User: The target is a DUF5666 domain-containing protein from unclassified Betaproteobacteria: MKNLCAGFFAGALLFASAAVDAQTATRVRGTVSAFDGNVLSVKARDGNDVAVHVGDKTVIVFTQPIAIGDIRPGDFLGITSSKGADGTLTAFEVRRFPKPLNPGHRPFDGRDDQTMTNATVAAVVQGTKGRELTLTYNGSSQKILVPQGASISMLVPGERSQLVPGAIVNLTAAPDADGKLTARRIQVSKGDGKR

The starting design is an 88-residue minibinder: MKKEEELAEKLYLYQVFISFLSNSSLDEKKKEEAENIADVILSLPAPPDEDGYYEVLYNNKIYKFKTYEEAEKFAEKIEKEYQKKINQ

This is the structural model for those sequences.
């Protein structure tokens, strides 16, 4: 007696994906030397000058500075910290996230003396060495000192008007249909000497 | 407006991955991997090219897809694989 009648699930709606052959892209990191509204000139870290077109489809992301005074209880932060010999965590970079993502506290970059903490601010205390944050994640807590020199920011949609001489850029570019080297993505920040 | 919400969410995920790039002591291999994932995340806020293809930038290569759904599935697979890797 055969049991395999209408058990075939017809309607596997498989469209053959027709991905086109990959094109090579170029990554450029450096400082803007000029922007004429169409062509961005970059002095790359390797010392070479690179020119790329900035098109209407180019995604621009701006590193928005945030003042330490704008960090409040309830904010969700991603913090990279150095761990001192006494176990004190001192932030060197703080990113504010619009909502919680991957709460936790873990080694950063495989080093015992560096940590990544994704957590909610429970308290902010002004101290003599900077601001002390109490952060909570998954029922645990962590204290982190944020000194005045720490980089505090979030990433926001950027604007072409931010591509000014002295700005720091990290971009990826590839030839477009016309063969012009065109930026696909540009992360831009103000030129403050920060890497 | 849906485009702006989609960009904001992609920037949110990008901020998570860029946190692995923020330290100059980060292994160069890990920096490159995180940057490549960041490129994937930010590919889909962009409109299709002049021929209607959607682009996903991954590992310094541009992959083109005829539909947004195909491009999205490719990008999501890469993102999920990376998240699985870093959560181990």

Where do they meet?

Model: The binder's first helix lies against target Phe97, Leu101, Phe108 and Leu155. Its second helix offers acidic side chains to target Arg27 and Arg185, while a loop and strand follow target residues 20 to 25. All structures and binding effects here are computed, not measured. Each design makes substitutions in the template, the best binder so far.

User: Should I expect p.Leu7Phe/p.Asp39Gln to leave binding intact, or change it?

Model: Change it, much for the worse, by prediction. In the template, Leu7 rests on target Pro157, and Asp39 forms salt bridges with target Arg27 and Arg185. Glutamine lacks that charge, a plausible cost, but the variant cannot be placed reliably and either substitution could be responsible.

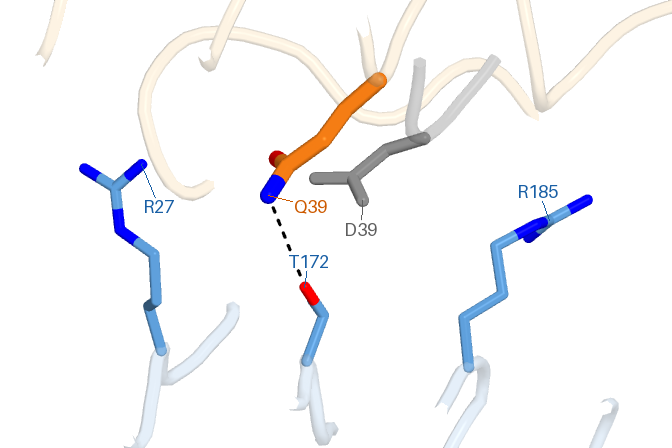
Binder p.Asp39Gln with target Arg27, Thr172 and Arg185; close-ups show old side chains in gray, new ones in orange and target residues in blue. Dashes in these pictures mark polar contacts in a single prediction; only those that persist from model to model count as bonds in the text.

User: Would you call p.Ser19Glu/p.Glu55Arg a stronger or weaker binder?

Model: Weaker, as modelled, with no dependable binding position. Binder Ser19 only grazes the target, but Glu55, on the first strand, pairs with target Arg184. Arginine there would probably turn attraction into repulsion.

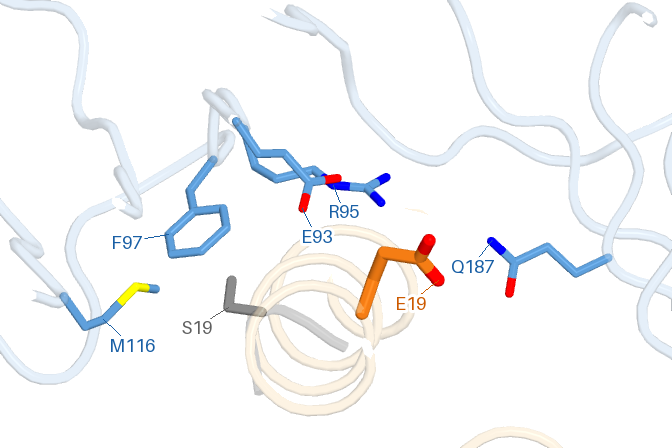
Binder p.Ser19Glu, overlaid on the template's pose, with target Glu93, Arg95 and Phe97.

User: Would p.Phe20Leu/p.Asp39Tyr be a stronger or weaker candidate?

Model: Much weaker, the prediction suggests. Leucine shrinks the first-helix side chain touching target Phe108, and tyrosine puts an uncharged ring where aspartate bridges two target arginines. Both could hurt, though the new contacts are too uncertain to read.

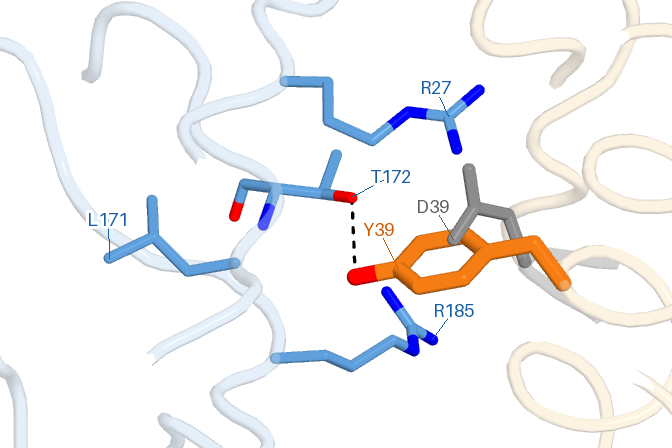
Binder p.Asp39Tyr with target Arg27, Thr172 and Arg185.

User: Categorise p.Leu7Tyr/p.Lys30Ala: affinity-enhancing, affinity-reducing or affinity-neutral.

Model: Affinity-reducing, by prediction, with no settled placement. Binder Lys30 merely brushes target Asp109 and Gly110. Both aromatic replacements of Leu7 appear in poorer designs, so a ring may fit badly beside target Pro157, but neither is tested alone.

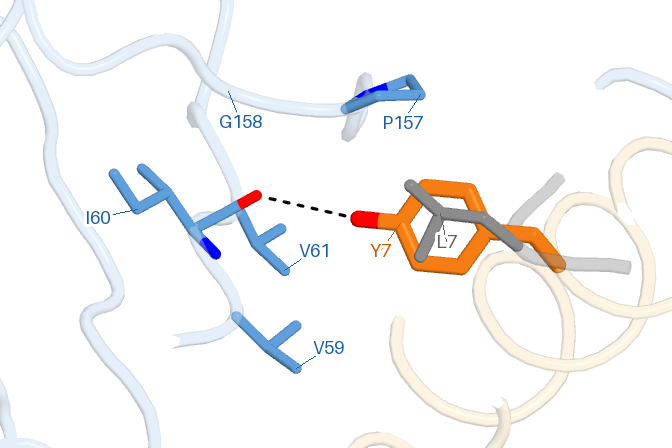
Binder p.Leu7Tyr with target Val59, Val61 and Pro157.

User: True or false: p.Leu13Ile/p.Asn60His binds less tightly than the template.

Model: True, as computed. Binder Leu13 touches target Leu101, and Asn60, in a loop, makes a backbone hydrogen bond with target Ala25. Both contacts could in principle survive, and without a trustworthy model of the complex the decline is unexplained.

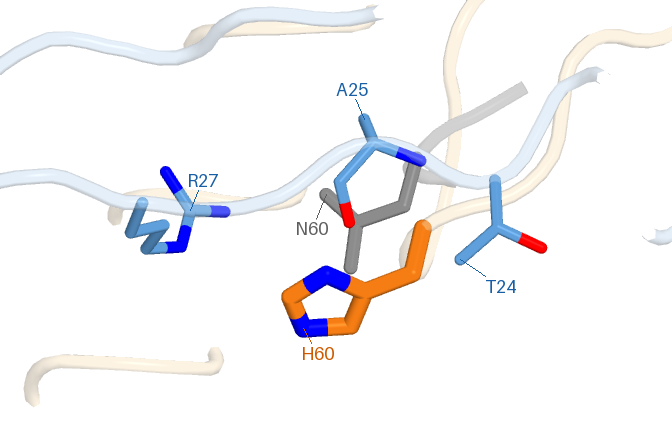
Binder p.Asn60His with target Thr24, Ala25 and Arg27.

User: Might p.Lys30Glu/p.Glu35Leu be expected to bind more poorly?

Model: Yes, far poorer binding is expected. Leucine gives up binder Glu35's salt bridge to target Arg27 and hydrogen bond to target Asn170. Glutamate at 30 may also repel target Asp109. No convincing arrangement emerges to separate these possibilities.

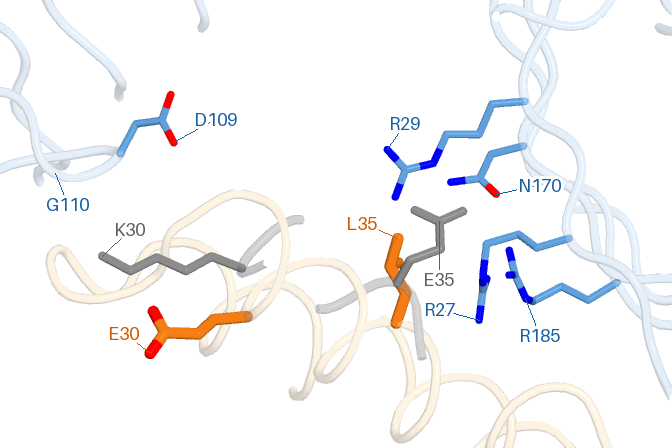
Binder p.Lys30Glu/p.Glu35Leu with target Arg27, Asp109, Asn170 and Arg185.

User: Does p.Ala46Asp/p.Glu55Lys leave binding intact, or change it?

Model: It changes predicted binding for the worse and leaves the placement uncertain. The binder's loop residue Ala46 only skims target Lys57 and Val59. Lysine at 55, like arginine earlier, would face target Arg184 with a positive charge, the likelier problem.

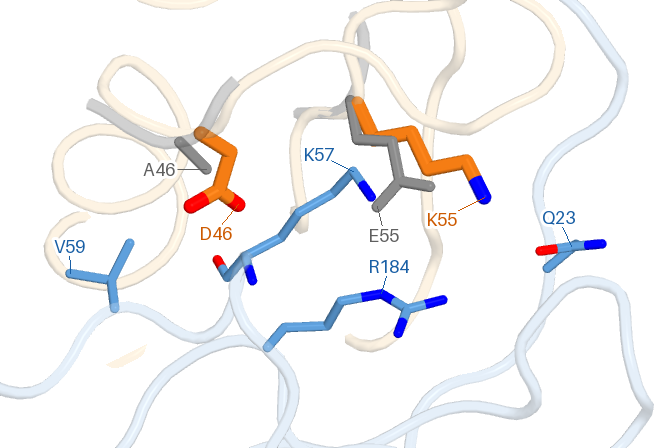
Binder p.Ala46Asp/p.Glu55Lys, overlaid on the template's pose, with target Lys57, Val59 and Arg184.

User: With p.Ser24Tyr/p.Asp39Asn, is the binder stronger or weaker?

Model: Weaker, in the prediction, and not reliably positioned. Binder Ser24 has no lasting target contact. Asparagine keeps Asp39's shape without its charge, hinting that the target arginines need the charge itself, although the bulky tyrosine may contribute.

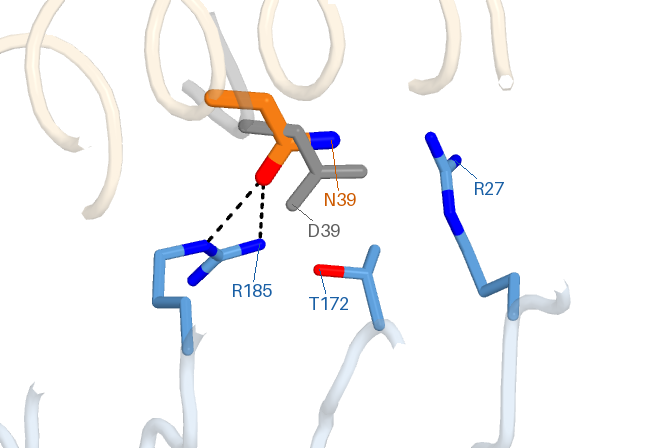
Binder p.Asp39Asn with target Arg27, Thr172 and Arg185.

User: Is p.Glu9Leu/p.Tyr63Phe a stronger or weaker candidate?

Model: Weaker, it seems from the modelling, which finds no firm placement. Binder Glu9 lightly touches target Lys99, and Tyr63, on the second strand, rests against target Ala22. A charge and a hydroxyl disappear, but these modest contacts do not explain the result.

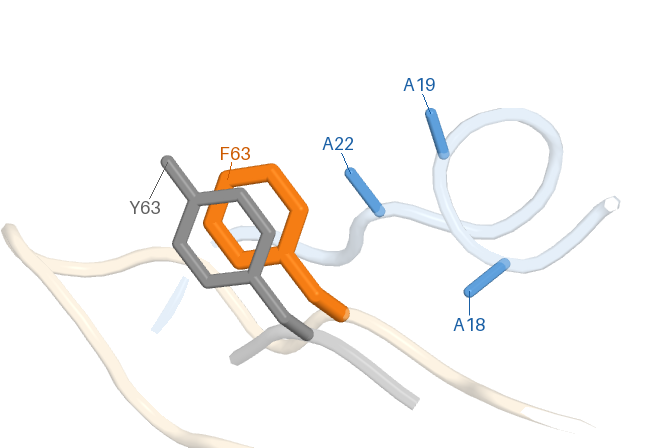
Binder p.Tyr63Phe with target Ala18, Ala19 and Ala22.

User: How would you categorise the affinity effect of p.Leu11Ile/p.Asn60Phe?

Model: Affinity-enhancing, by prediction, so this becomes the template. Binder Ile11 keeps leucine's contacts with target Val61, Val156 and Pro157 and adds Leu155. Phe60 retains the backbone bond to target Ala25, adds one to Thr24, and lays its ring along target Ala25, Thr26 and Arg27.

The binder also moves: Glu32 pairs with target Arg27 and Asp39 hydrogen-bonds to target Thr172, while Ile62 and Tyr63 lose contacts. Broader packing may explain the gain, but neither substitution can claim it alone.

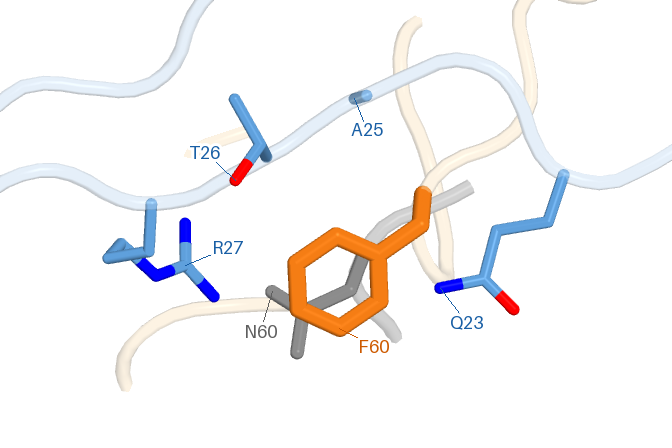
Binder p.Asn60Phe with target Ala25, Thr26 and Arg27.

User: True or false: p.Ala38Tyr/p.Phe60Asp binds less tightly than this template.

Model: True, as modelled. Binder Tyr38 hydrogen-bonds to target Gln187, where alanine only grazed target Arg185. Asp60 trades the ring's packing for a salt bridge with target Arg27. However, the binder shifts, and its Glu32, Glu35 and Asp39 lose bonds to target Arg27, Arg185 and Thr172 respectively. The new bonds apparently fail to compensate.

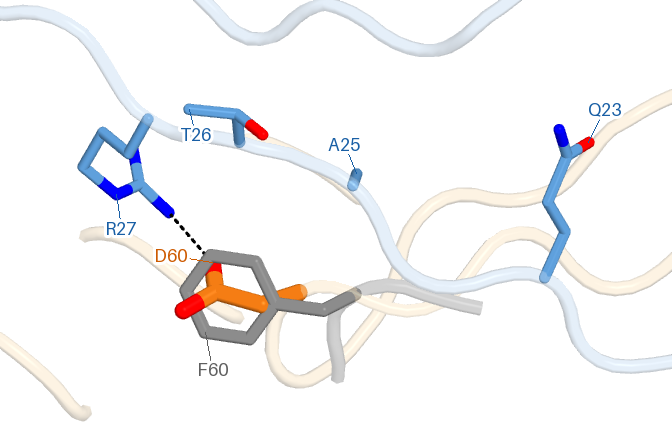
Binder p.Phe60Asp with target Ala25, Thr26 and Arg27.

User: Might p.Ser22Ile/p.Tyr63Pro bind more poorly?

Model: Yes, much poorer binding is expected, with no credible bound arrangement. In this template, Ser22 just reaches target Glu93, and Tyr63 skims target residues 18 to 20. Proline lacks a backbone amide hydrogen and may disrupt the binder's strand, a cost those light contacts would not reveal.

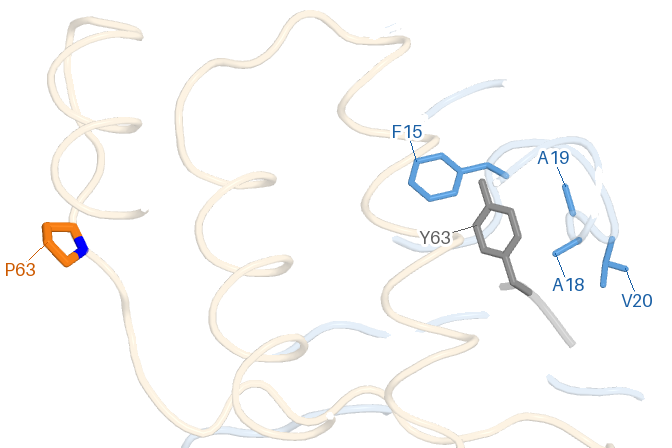
Binder p.Tyr63Pro, overlaid on the template's pose, with target Ala18, Ala19 and Val20.

User: Should p.Ile18Leu/p.Glu32Lys leave binding intact, or change it?

Model: Change it, for the worse, the prediction says. Binder Leu18 reaches target Leu155, which isoleucine did not. But Lys32 loses glutamate's salt bridges to target Arg27 and Arg29, and binder Glu35 parts from target Arg185. Reversing a charge beside these arginines probably outweighs the added packing.

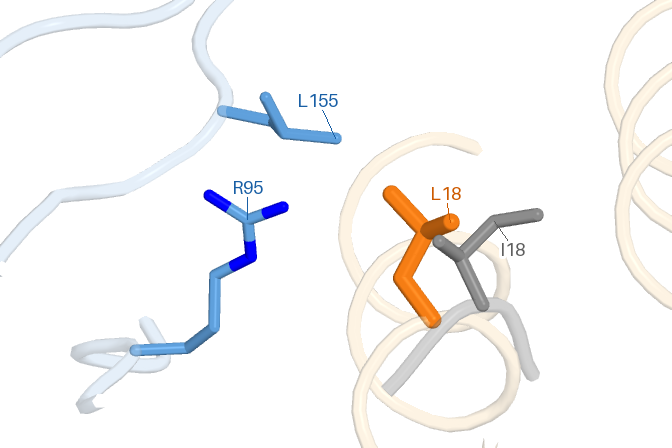
Binder p.Ile18Leu with target Arg95 and Leu155.

User: Would you call p.Ile11Pro/p.Phe60Leu stronger or weaker?

Model: Neither; predicted binding is comparable, and the template stays. Binder Pro11 leaves the hydrophobic patch around target Val61, and Leu60 keeps only target Ala25. The binder repositions, and its Lys30 gains a salt bridge with target Asp109, perhaps offsetting the losses. Neither Ile11 nor Phe60 looks indispensable.

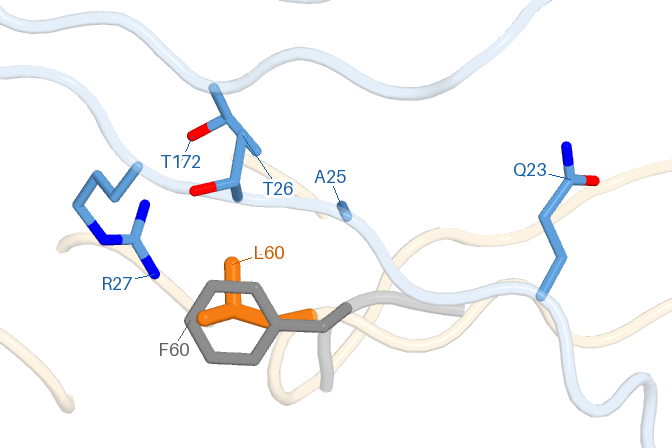
Binder p.Phe60Leu with target Ala25, Thr26 and Arg27.

User: Would p.Tyr14Lys/p.Asn23Asp make a stronger or weaker candidate?

Model: Much stronger, by prediction, and it becomes the template. Both positions lie on the first helix. Binder Tyr14 touched target Leu155 and hydrogen-bonded to target Gln187; lysine makes no lasting contact. Asp23 leaves asparagine's spot against target Phe92, forms a salt bridge with target Arg95 and takes over bonding to Gln187.

The binder settles differently, bringing Leu13 and Val16 against target Pro98. The new charge pair is an appealing explanation, but removing tyrosine may also permit the move.

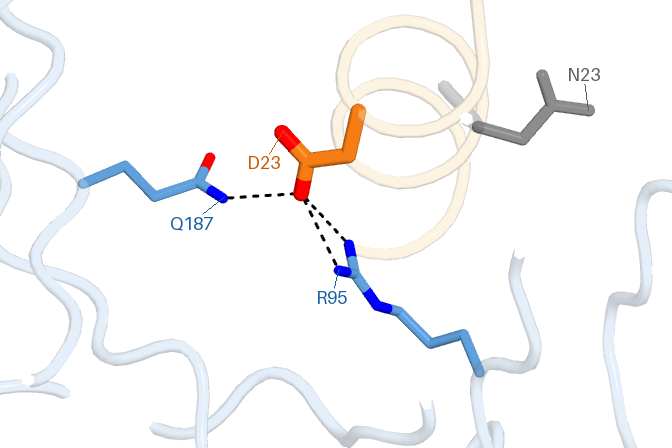
Binder p.Asn23Asp with target Arg95 and Gln187, the old binder overlaid on the new pose.

User: Is p.Gln15Arg/p.Asp39Ala affinity-enhancing, affinity-reducing or affinity-neutral?

Model: Sharply affinity-reducing, as computed, and the placement becomes unreliable. Binder Gln15 only brushes target Val59, Val61 and Leu155, hydrophobic company for an arginine. Alanine cannot keep Asp39's bonds to target Arg27, Arg185 and Thr172. Every replacement of Asp39 accompanies a decline, though always alongside another substitution.

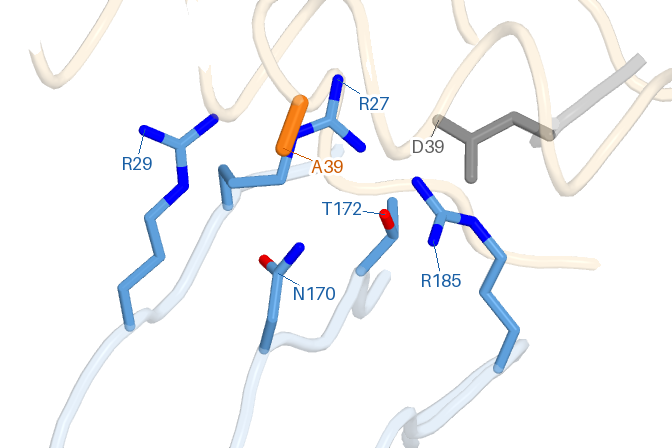
Binder p.Asp39Ala, overlaid on the template's pose, with target Arg27, Thr172 and Arg185.

User: True or false: p.Ser19Asn/p.Glu35Leu binds less tightly than the template.

Model: False; predicted binding is roughly equal, so the template stays. Binder Asn19 keeps serine's contacts with target Arg95 and Leu155 but loses the bond to target Gln187. Leu35 gives up glutamate's polar bonds yet still lies against target Arg27 and Asn170. Its charge thus seems dispensable here, so the earlier drop with p.Lys30Glu/p.Glu35Leu may reflect Glu30 or the different template.

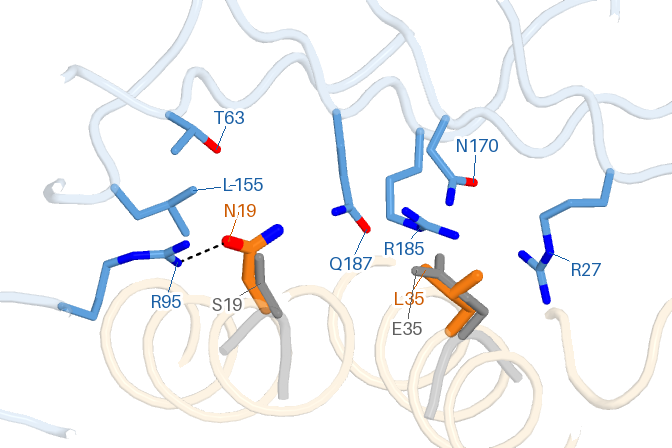
Binder p.Ser19Asn/p.Glu35Leu with target Arg27, Arg95, Asn170 and Gln187.

User: Which design is best overall?

Model: The one carrying p.Leu11Ile/p.Tyr14Lys/p.Asn23Asp/p.Asn60Phe, predicted to bind far better than the start, with a confidently modelled interface: MKKEEELAEKIYLKQVFISFLSDSSLDEKKKEEAENIADVILSLPAPPDEDGYYEVLYNFKIYKFKTYEEAEKFAEKIEKEYQKKINQ

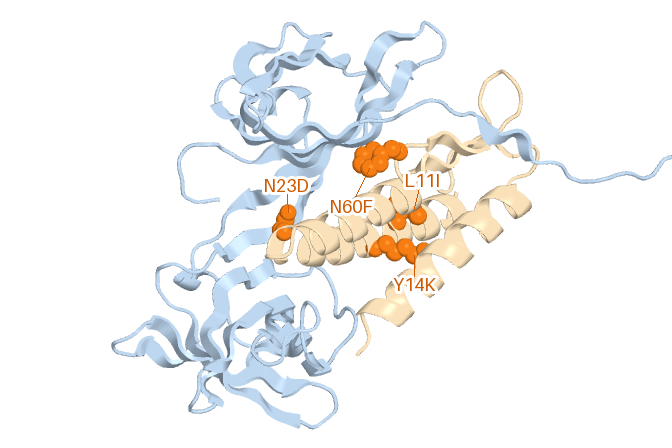
The final complex, with the target pale blue, the binder pale orange and side chains that differ from the start as orange spheres.

User: What does this target want from a binder?

Model: The predictions favor acidic side chains facing its arginines: binder Asp39 for target Arg27 and Arg185, Glu32 for target Arg27 and Arg29, Glu55 for target Arg184, and Asp23, introduced together with Lys14, for target Arg95.

The best model also sets hydrophobic binder residues Leu13, Val16, Phe17 and Phe20 against the surface around target Phe97, Pro98, Leu101 and Met116. Binder Phe60, Ile62 and Lys64 make backbone bonds along target residues 19 to 25. Phenylalanine or leucine seems acceptable at 60, and positions 11, 19 and 35 show some tolerance.

The predictions argue against removing the charge at binder position 39, putting positive charges at 32 or 55, or placing proline at 63, and more tentatively against rings at 7. Because the substitutions all come in pairs, each single-position preference remains an inference.